Side-chain replacements in a minibinder against Copia protein

The target is Copia protein from Austropuccinia psidii MF-1.

Target sequence: MLTGWADADYANAKDDWKSITGYVVFALGNPVCWLSKKQSVVAQSTTEAEYIAMNICMKQLRWITFVFNDLGYGTIQPILYNNNSGAVTISKQASLNANTKHIEVRYQYIRDCGMKKLVAVVQVSTNDMIADILTKPLGVIKIQEVFRQLHLKDCGGVL

Starting binder sequence: MIKVYQKKEPGAVTYTFKDGDETLAVLRVLYDKKLKLFHFQIFFYDPDFQIPDEIIKEGIEILKQ

Co-folded model of the target and the binder:
């Protein structure tokens, strides 16, 4: 099973008000990739910040699906988890309305993948969002705590 | 200019991708002897960086030797 968990911490950077993206992808019971990084743009809502995080995670899920197919492993439909009901709803809309018309074209990729069922977009509760710790300033959080919460193995100083 | 550094270890190959002094990503290609399959882990530092697919295949071939 291939799963992605995407989360954002809205406007958390105090020097420029940029949000922080956190995501982790699991395959075959193991973490495959993860990111904790300030977004390059200033999101204007919590929903937009989450959508940006979902976009990055979706690209990784699609890329990993391609790599697994090329290696002959085969895959089932990936699942993208997010805890923001607005962002999940937008990803499933068949058409834009006045409230969603301002979404940038690059964010329409998530909608297209979800509507074509290339990746299942599923809402989870905030308490179940395992990528939440990746939206924190990692210099404050001990790396051992990240490993424990995400079930990551120590990769010999990679982190 | 992106430079790629390779480190070979028993059961693993690690690739570090750098642009000057900035690390863009670290890729570790592994063989799990218990599950008898290859897998990989990627730690991204730059969200826009993409790992070239051929490097994963290269790491697998190195581990098969």

All structures and changes in binding described here are computed predictions, not measurements.

What happens when D53, in the binder's helix, becomes phenylalanine? Computed binding goes down with D53F. The aspartate hydrogen-bonds to target W63 and rests against target F66, whereas the variant cannot be placed reliably on the target. A large, rigid ring may fit poorly here, but there are no dependable contacts to confirm that. The starting design remains the parent sequence, the best so far and the basis for the next variant.

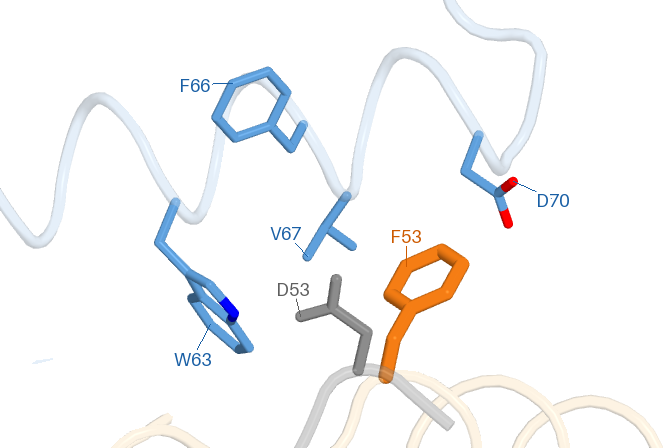
D53F is shown with the old side chain in gray, the new one in orange, and target W63, F66, V67 and D70 in blue. Each close-up shows one of several predicted models, with close polar atoms joined by dashes; the description keeps to bonds found in a majority of the models.

How does Y45G, in the loop after the binder's fourth strand, fare? It gives a predicted loss and is set aside. The tyrosine hydrogen-bonds to the backbone of target V158, and with glycine the model finds no trustworthy binding arrangement. Removing a bulky side chain, making the loop more flexible, or both could be responsible.

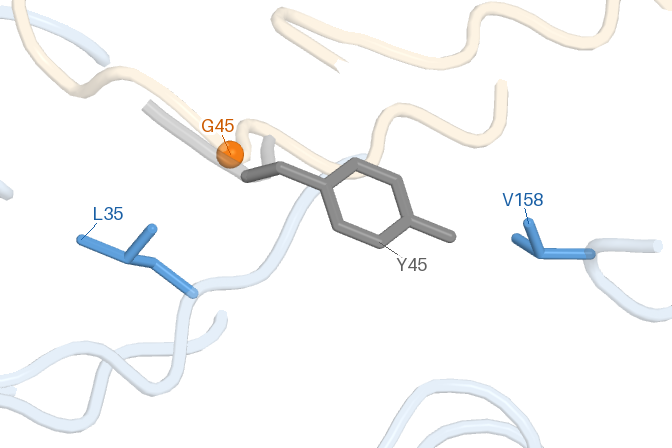
Y45G is shown with target L35 and V158.

What does D53I do in the binder's helix? Computed binding goes up. Isoleucine trades the aspartate's contacts with target W63 and F66 for packing against target V67 and D70, while binder P47 loses touch with target L35. A nonpolar side chain plausibly suits the valine and avoids putting a negative charge near D70. Since phenylalanine gives a loss here, size and shape seem to matter too. D53I joins the parent sequence.

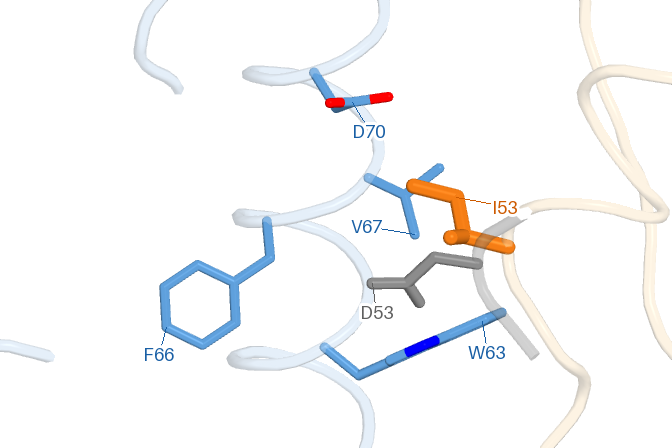
D53I is shown with target W63, F66, V67 and D70.

What follows from F43R, in the binder's fourth strand? The result is a predicted gain. In the parent sequence, phenylalanine lies against target W34. Arginine keeps that contact and also reaches target L159, and binder P47 again meets target L35. Arginine's long chain and flat charged tip can both lie along a tryptophan ring, so its reach may be what helps. F43R is carried forward.

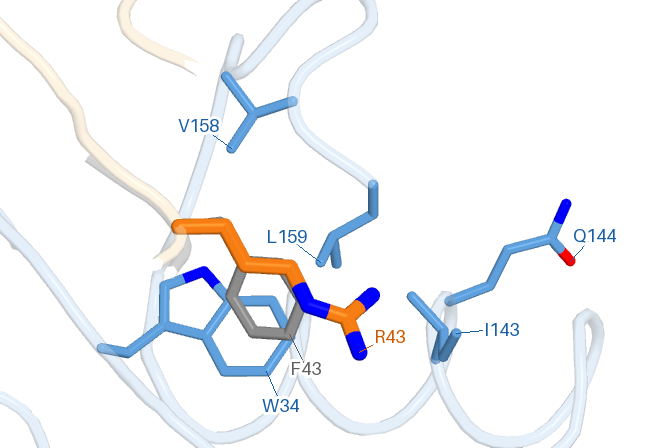
F43R is shown with target W34, I143, V158 and L159.

How does the binder respond to F38V, earlier in the same strand? Computed binding goes down sharply. The backbone of F38 hydrogen-bonds to target Y73, but valine only grazes that residue. Binder L35 also parts from target L28, and binder F44 and P47 from target L35. New contacts with target K37 and a salt bridge from binder D48 to target K59 do not compensate. Such scattered changes suggest that the phenylalanine helps seat the whole strand, and F38 stays.

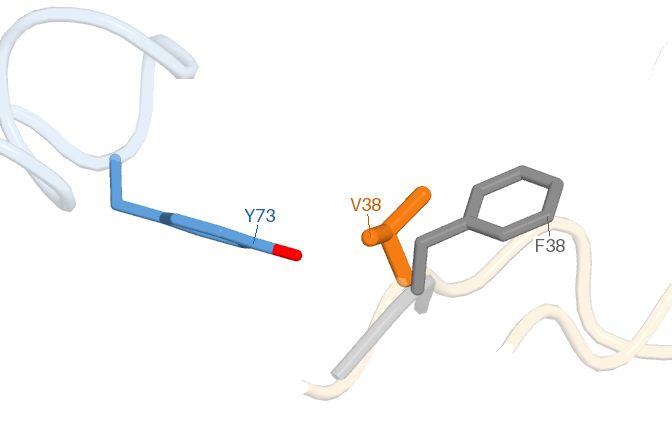
F38V is shown with target Y73.

What is the effect of L30Y, in the binder's third strand? It brings a predicted gain. Leucine has no lasting contact with the target, whereas tyrosine, longer and tipped with a hydroxyl, hydrogen-bonds to target N30. Binder L37 now touches target L28, and binder H39 hydrogen-bonds to the backbone of target A27. These additions appear to outweigh the approach of binder R28 to the similarly charged target K153. The parent sequence now carries L30Y, F43R and D53I.

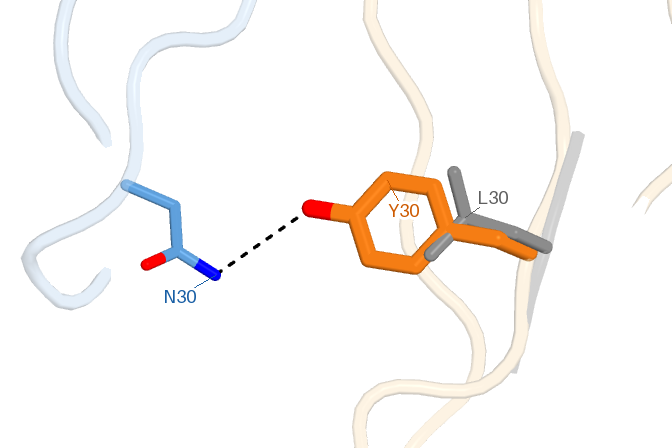
L30Y is shown with target N30.

What happens when Y45F removes the hydroxyl from the binder's loop tyrosine? Computed binding holds about steady. Tyrosine packs against target V158 and hydrogen-bonds to its backbone, while phenylalanine only brushes target L35, K37 and V158. The hydrogen bond therefore seems dispensable, and the loss with glycine more likely reflects missing bulk or a looser loop. Y45 is kept.

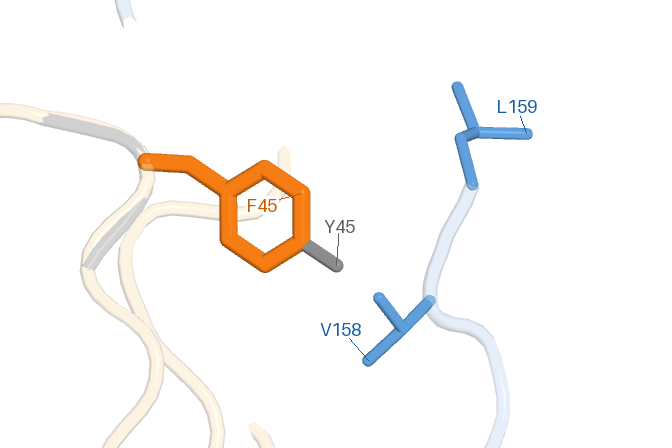
Y45F is shown with target V158 and L159.

How does I51V, in the loop before the binder's helix, compare with the parent sequence? There is no clear predicted gain or loss. Both branched side chains rest on target W63, so the shorter one appears sufficient. A new hydrogen bond between binder Q50 and target Q60 brings no evident benefit, and the replacement is not adopted.

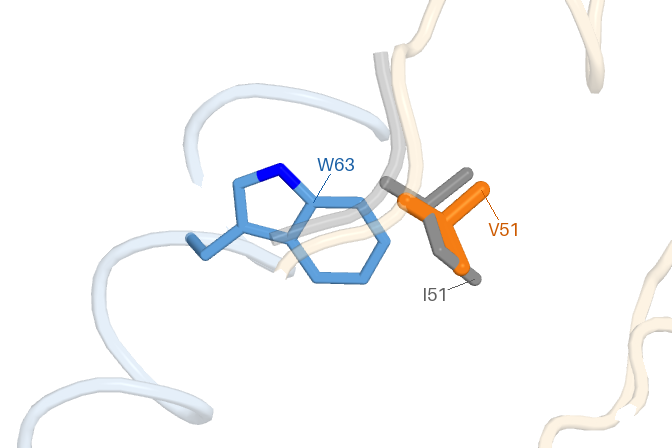
I51V is shown with target W63.

What comes of D32E, in the binder's third strand? Computed binding is essentially unchanged. Glutamate hydrogen-bonds to target N30 as aspartate does, although binder H39 loses contact with target F68. Either length of acidic side chain can apparently reach the asparagine. The parent sequence keeps D32.

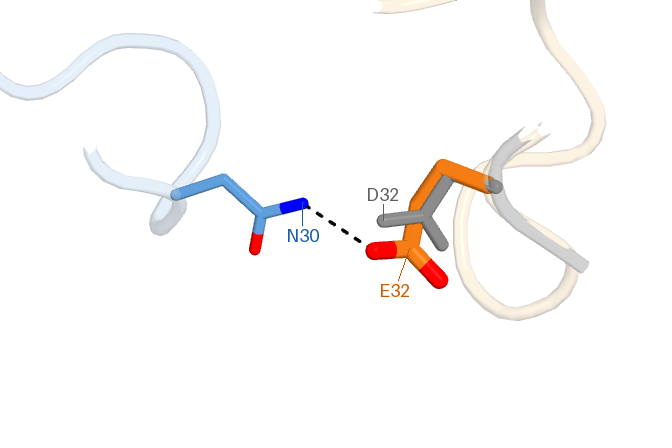
D32E is shown with target N30.

What does H39S do in the binder's fourth strand? It leaves computed binding about level. Histidine hydrogen-bonds to the backbone of target A27 and leans on target F68, while the small serine makes only glancing contact with target V32. Binder L37 also loses its contact with target L28. The contacts do not explain why these losses cost so little. H39 remains.

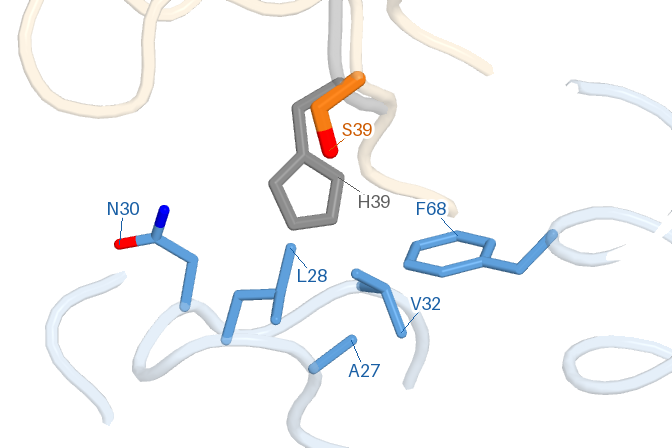
H39S is shown with target A27, L28, N30, V32 and F68.

How does Y45W, with its larger ring, fare in the binder's loop? Predicted binding is much the same, so tyrosine stays. Like phenylalanine, tryptophan gives up the hydrogen bond and packing at target V158, and merely skims that residue and target L35 and K37. With the aromatic residues performing alike and glycine falling behind, this position may serve mainly to shape the loop.

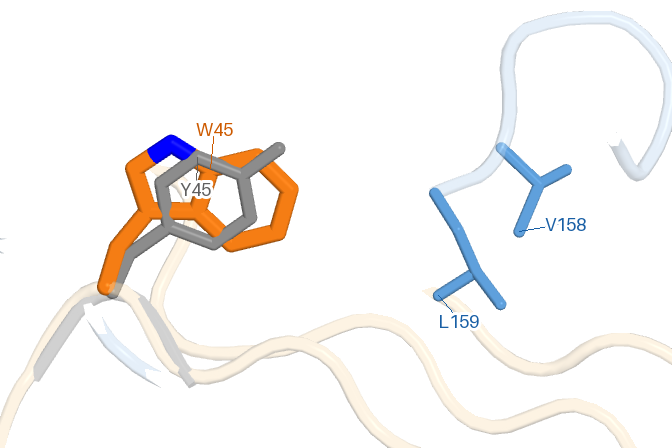
Y45W is shown with target V158 and L159.

What happens when I42L moves a side-chain branch in the binder's fourth strand? The predicted loss is large. Isoleucine packs against target C33 and W63 while its backbone pairs with those of target V32 and W34. Leucine keeps the packing and the bond to V32 but loses the bond to W34. Binder F44 also loses its backbone bond to target W34 and its contact with C33, and binder Q41 no longer bonds to target K153. Added contacts with target W63 do not make up the difference. Isoleucine branches next to the backbone and favors an extended strand, which probably supports the pairing. I42 is retained.

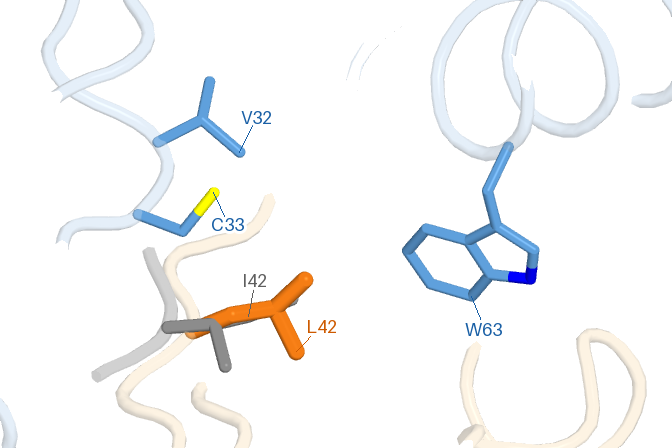
I42L is shown with target V32, C33 and W63.

What is the effect of removing a charge from the binder's third strand with D32T? Computed binding scarcely moves. The aspartate's hydrogen bond to target N30 disappears, and threonine forms no persistent contact in its place. Together with D32E, this suggests that the bond contributes little. The parent sequence is unchanged.

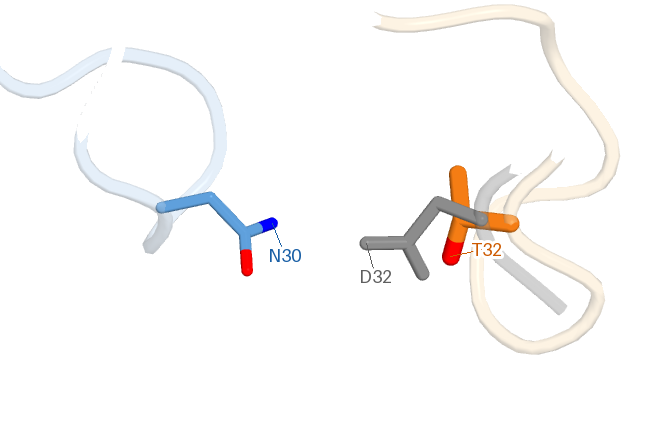
D32T is shown with target N30.

How does D46T, in the loop after the binder's fourth strand, turn out? The prediction is neutral. Both residues only just reach target L35, so this position probably has little direct role. Binder H39 and P47 lose their contacts with target F68 and L35, respectively, at no apparent cost. D46 stays.

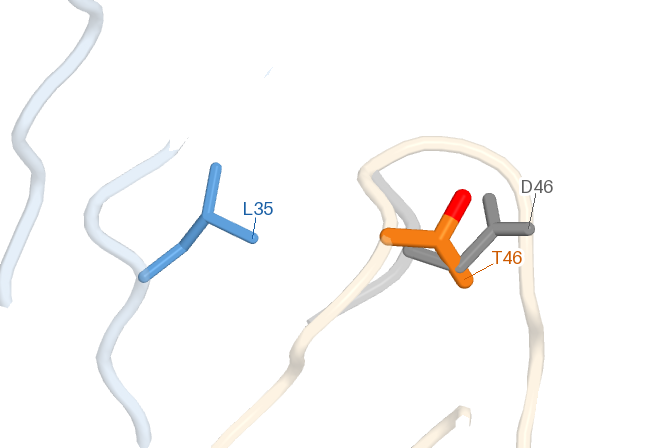
D46T is shown with target L35.

What does F44W do at the end of the binder's fourth strand? Computed binding goes down. Phenylalanine sits among target C33, L35 and Q60, and its backbone pairs with that of target W34. Tryptophan keeps C33 and Q60 but loses L35 and the backbone bond. Binder I42 also loses contact with target C33, and binder Q41 its bond to target K153, despite new packing elsewhere on target V32 and V67. The larger ring may push the strand out of position, and it is not kept.

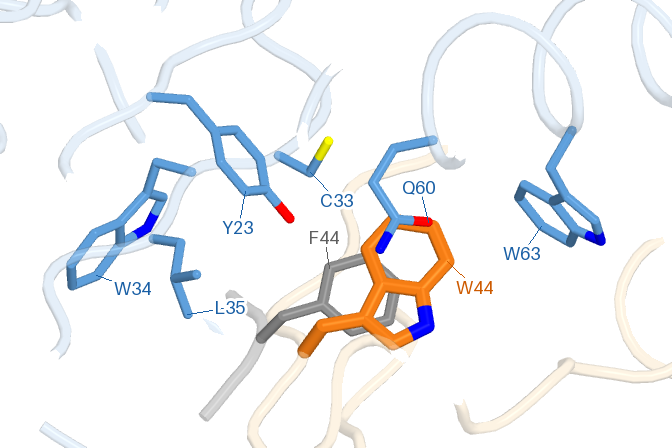
F44W is shown with target C33, W34, L35 and Q60.

How does F44M fare at the same binder position? Computed binding stays near that of the parent sequence. Methionine gives up target C33 and Q60 but preserves the contact with L35 and the backbone bond to W34. Meanwhile, binder H39 takes over from F40 against target V32. The comparison with tryptophan suggests that backbone pairing matters more here than an aromatic ring. F44 remains.

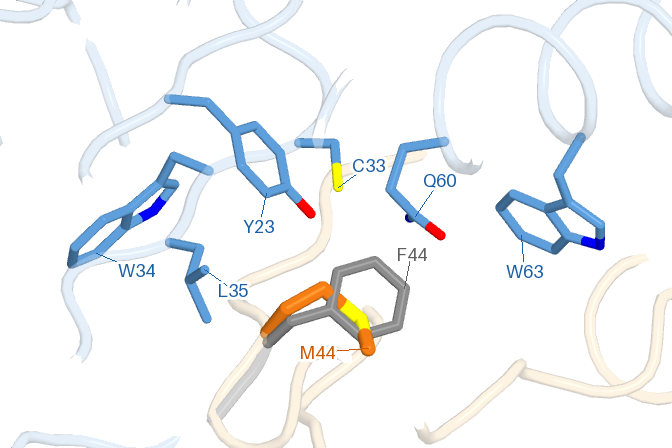
F44M is shown with target C33, W34, L35 and Q60.

What follows from R43H in the binder's fourth strand? No appreciable change in binding is predicted. Histidine touches target W34 and L159 as arginine does, and binder Q41 adds a contact with W34. Because histidine is mostly uncharged, covering these residues seems to matter more than a positive charge or length as such. R43 is kept.

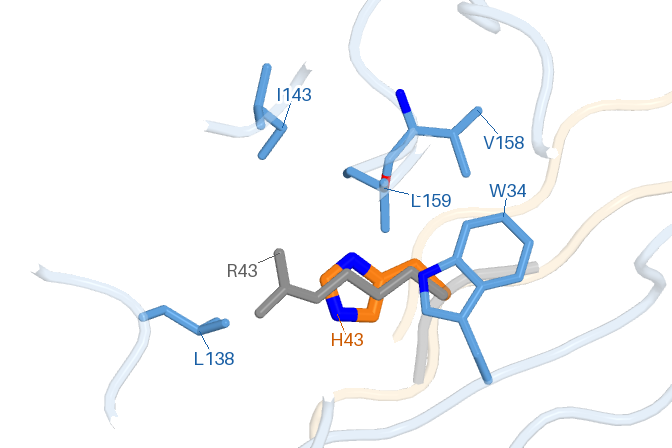
R43H is shown with target W34, L138, I143, V158 and L159.

What happens with F40W, in the middle of that strand? It produces a predicted loss. Phenylalanine nestles among target V32, I64, V67 and F68. Tryptophan keeps V67 and F68 but exchanges V32 and I64 for L71, while binder H39 shifts from target F68 to V32. The bigger ring probably cannot settle as well into this nonpolar pocket, and F40 stays.

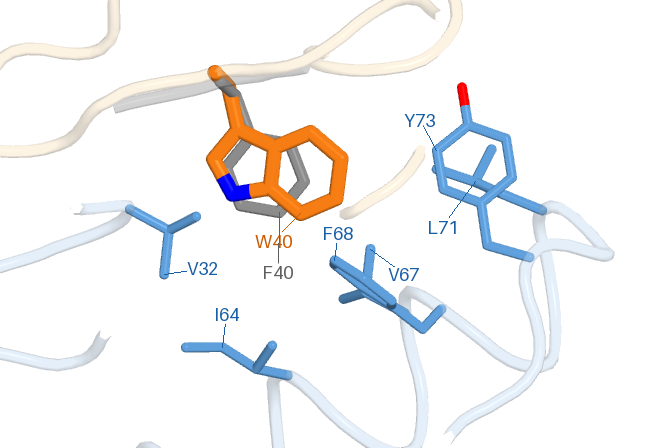
F40W is shown with target V32, I64, V67, F68 and L71.

The best design overall combines L30Y, F43R and D53I, for a large predicted gain over the start.

Its sequence is: MIKVYQKKEPGAVTYTFKDGDETLAVLRVYYDKKLKLFHFQIRFYDPDFQIPIEIIKEGIEILKQ

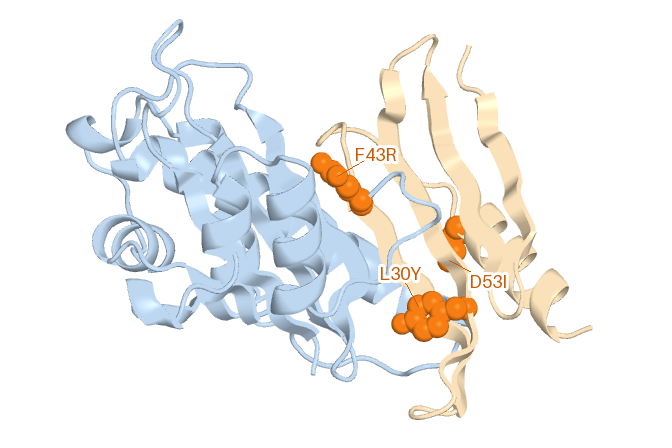
The final complex is shown with the target in pale blue, the binder in pale orange, and the side chains changed by L30Y, F43R and D53I as orange spheres.

The predictions favor a binder whose fourth strand pairs with the backbone of target V32 and W34 through positions 42 and 44. Along that strand, they favor phenylalanine at 38 and 40, isoleucine at 42, phenylalanine or methionine at 44, and arginine or histidine at 43 to cover target W34 and L159. Elsewhere in the binder, they favor tyrosine at 30 to reach target N30, isoleucine at 53 against target V67 and D70, and an aromatic residue at 45. Binder positions 32, 39, 46 and 51 tolerate the replacements tried. The predictions argue against tryptophan at 40 or 44, phenylalanine at 53 and glycine at 45, and most strongly against valine at 38 and leucine at 42, both of which disrupt backbone hydrogen bonding to the target.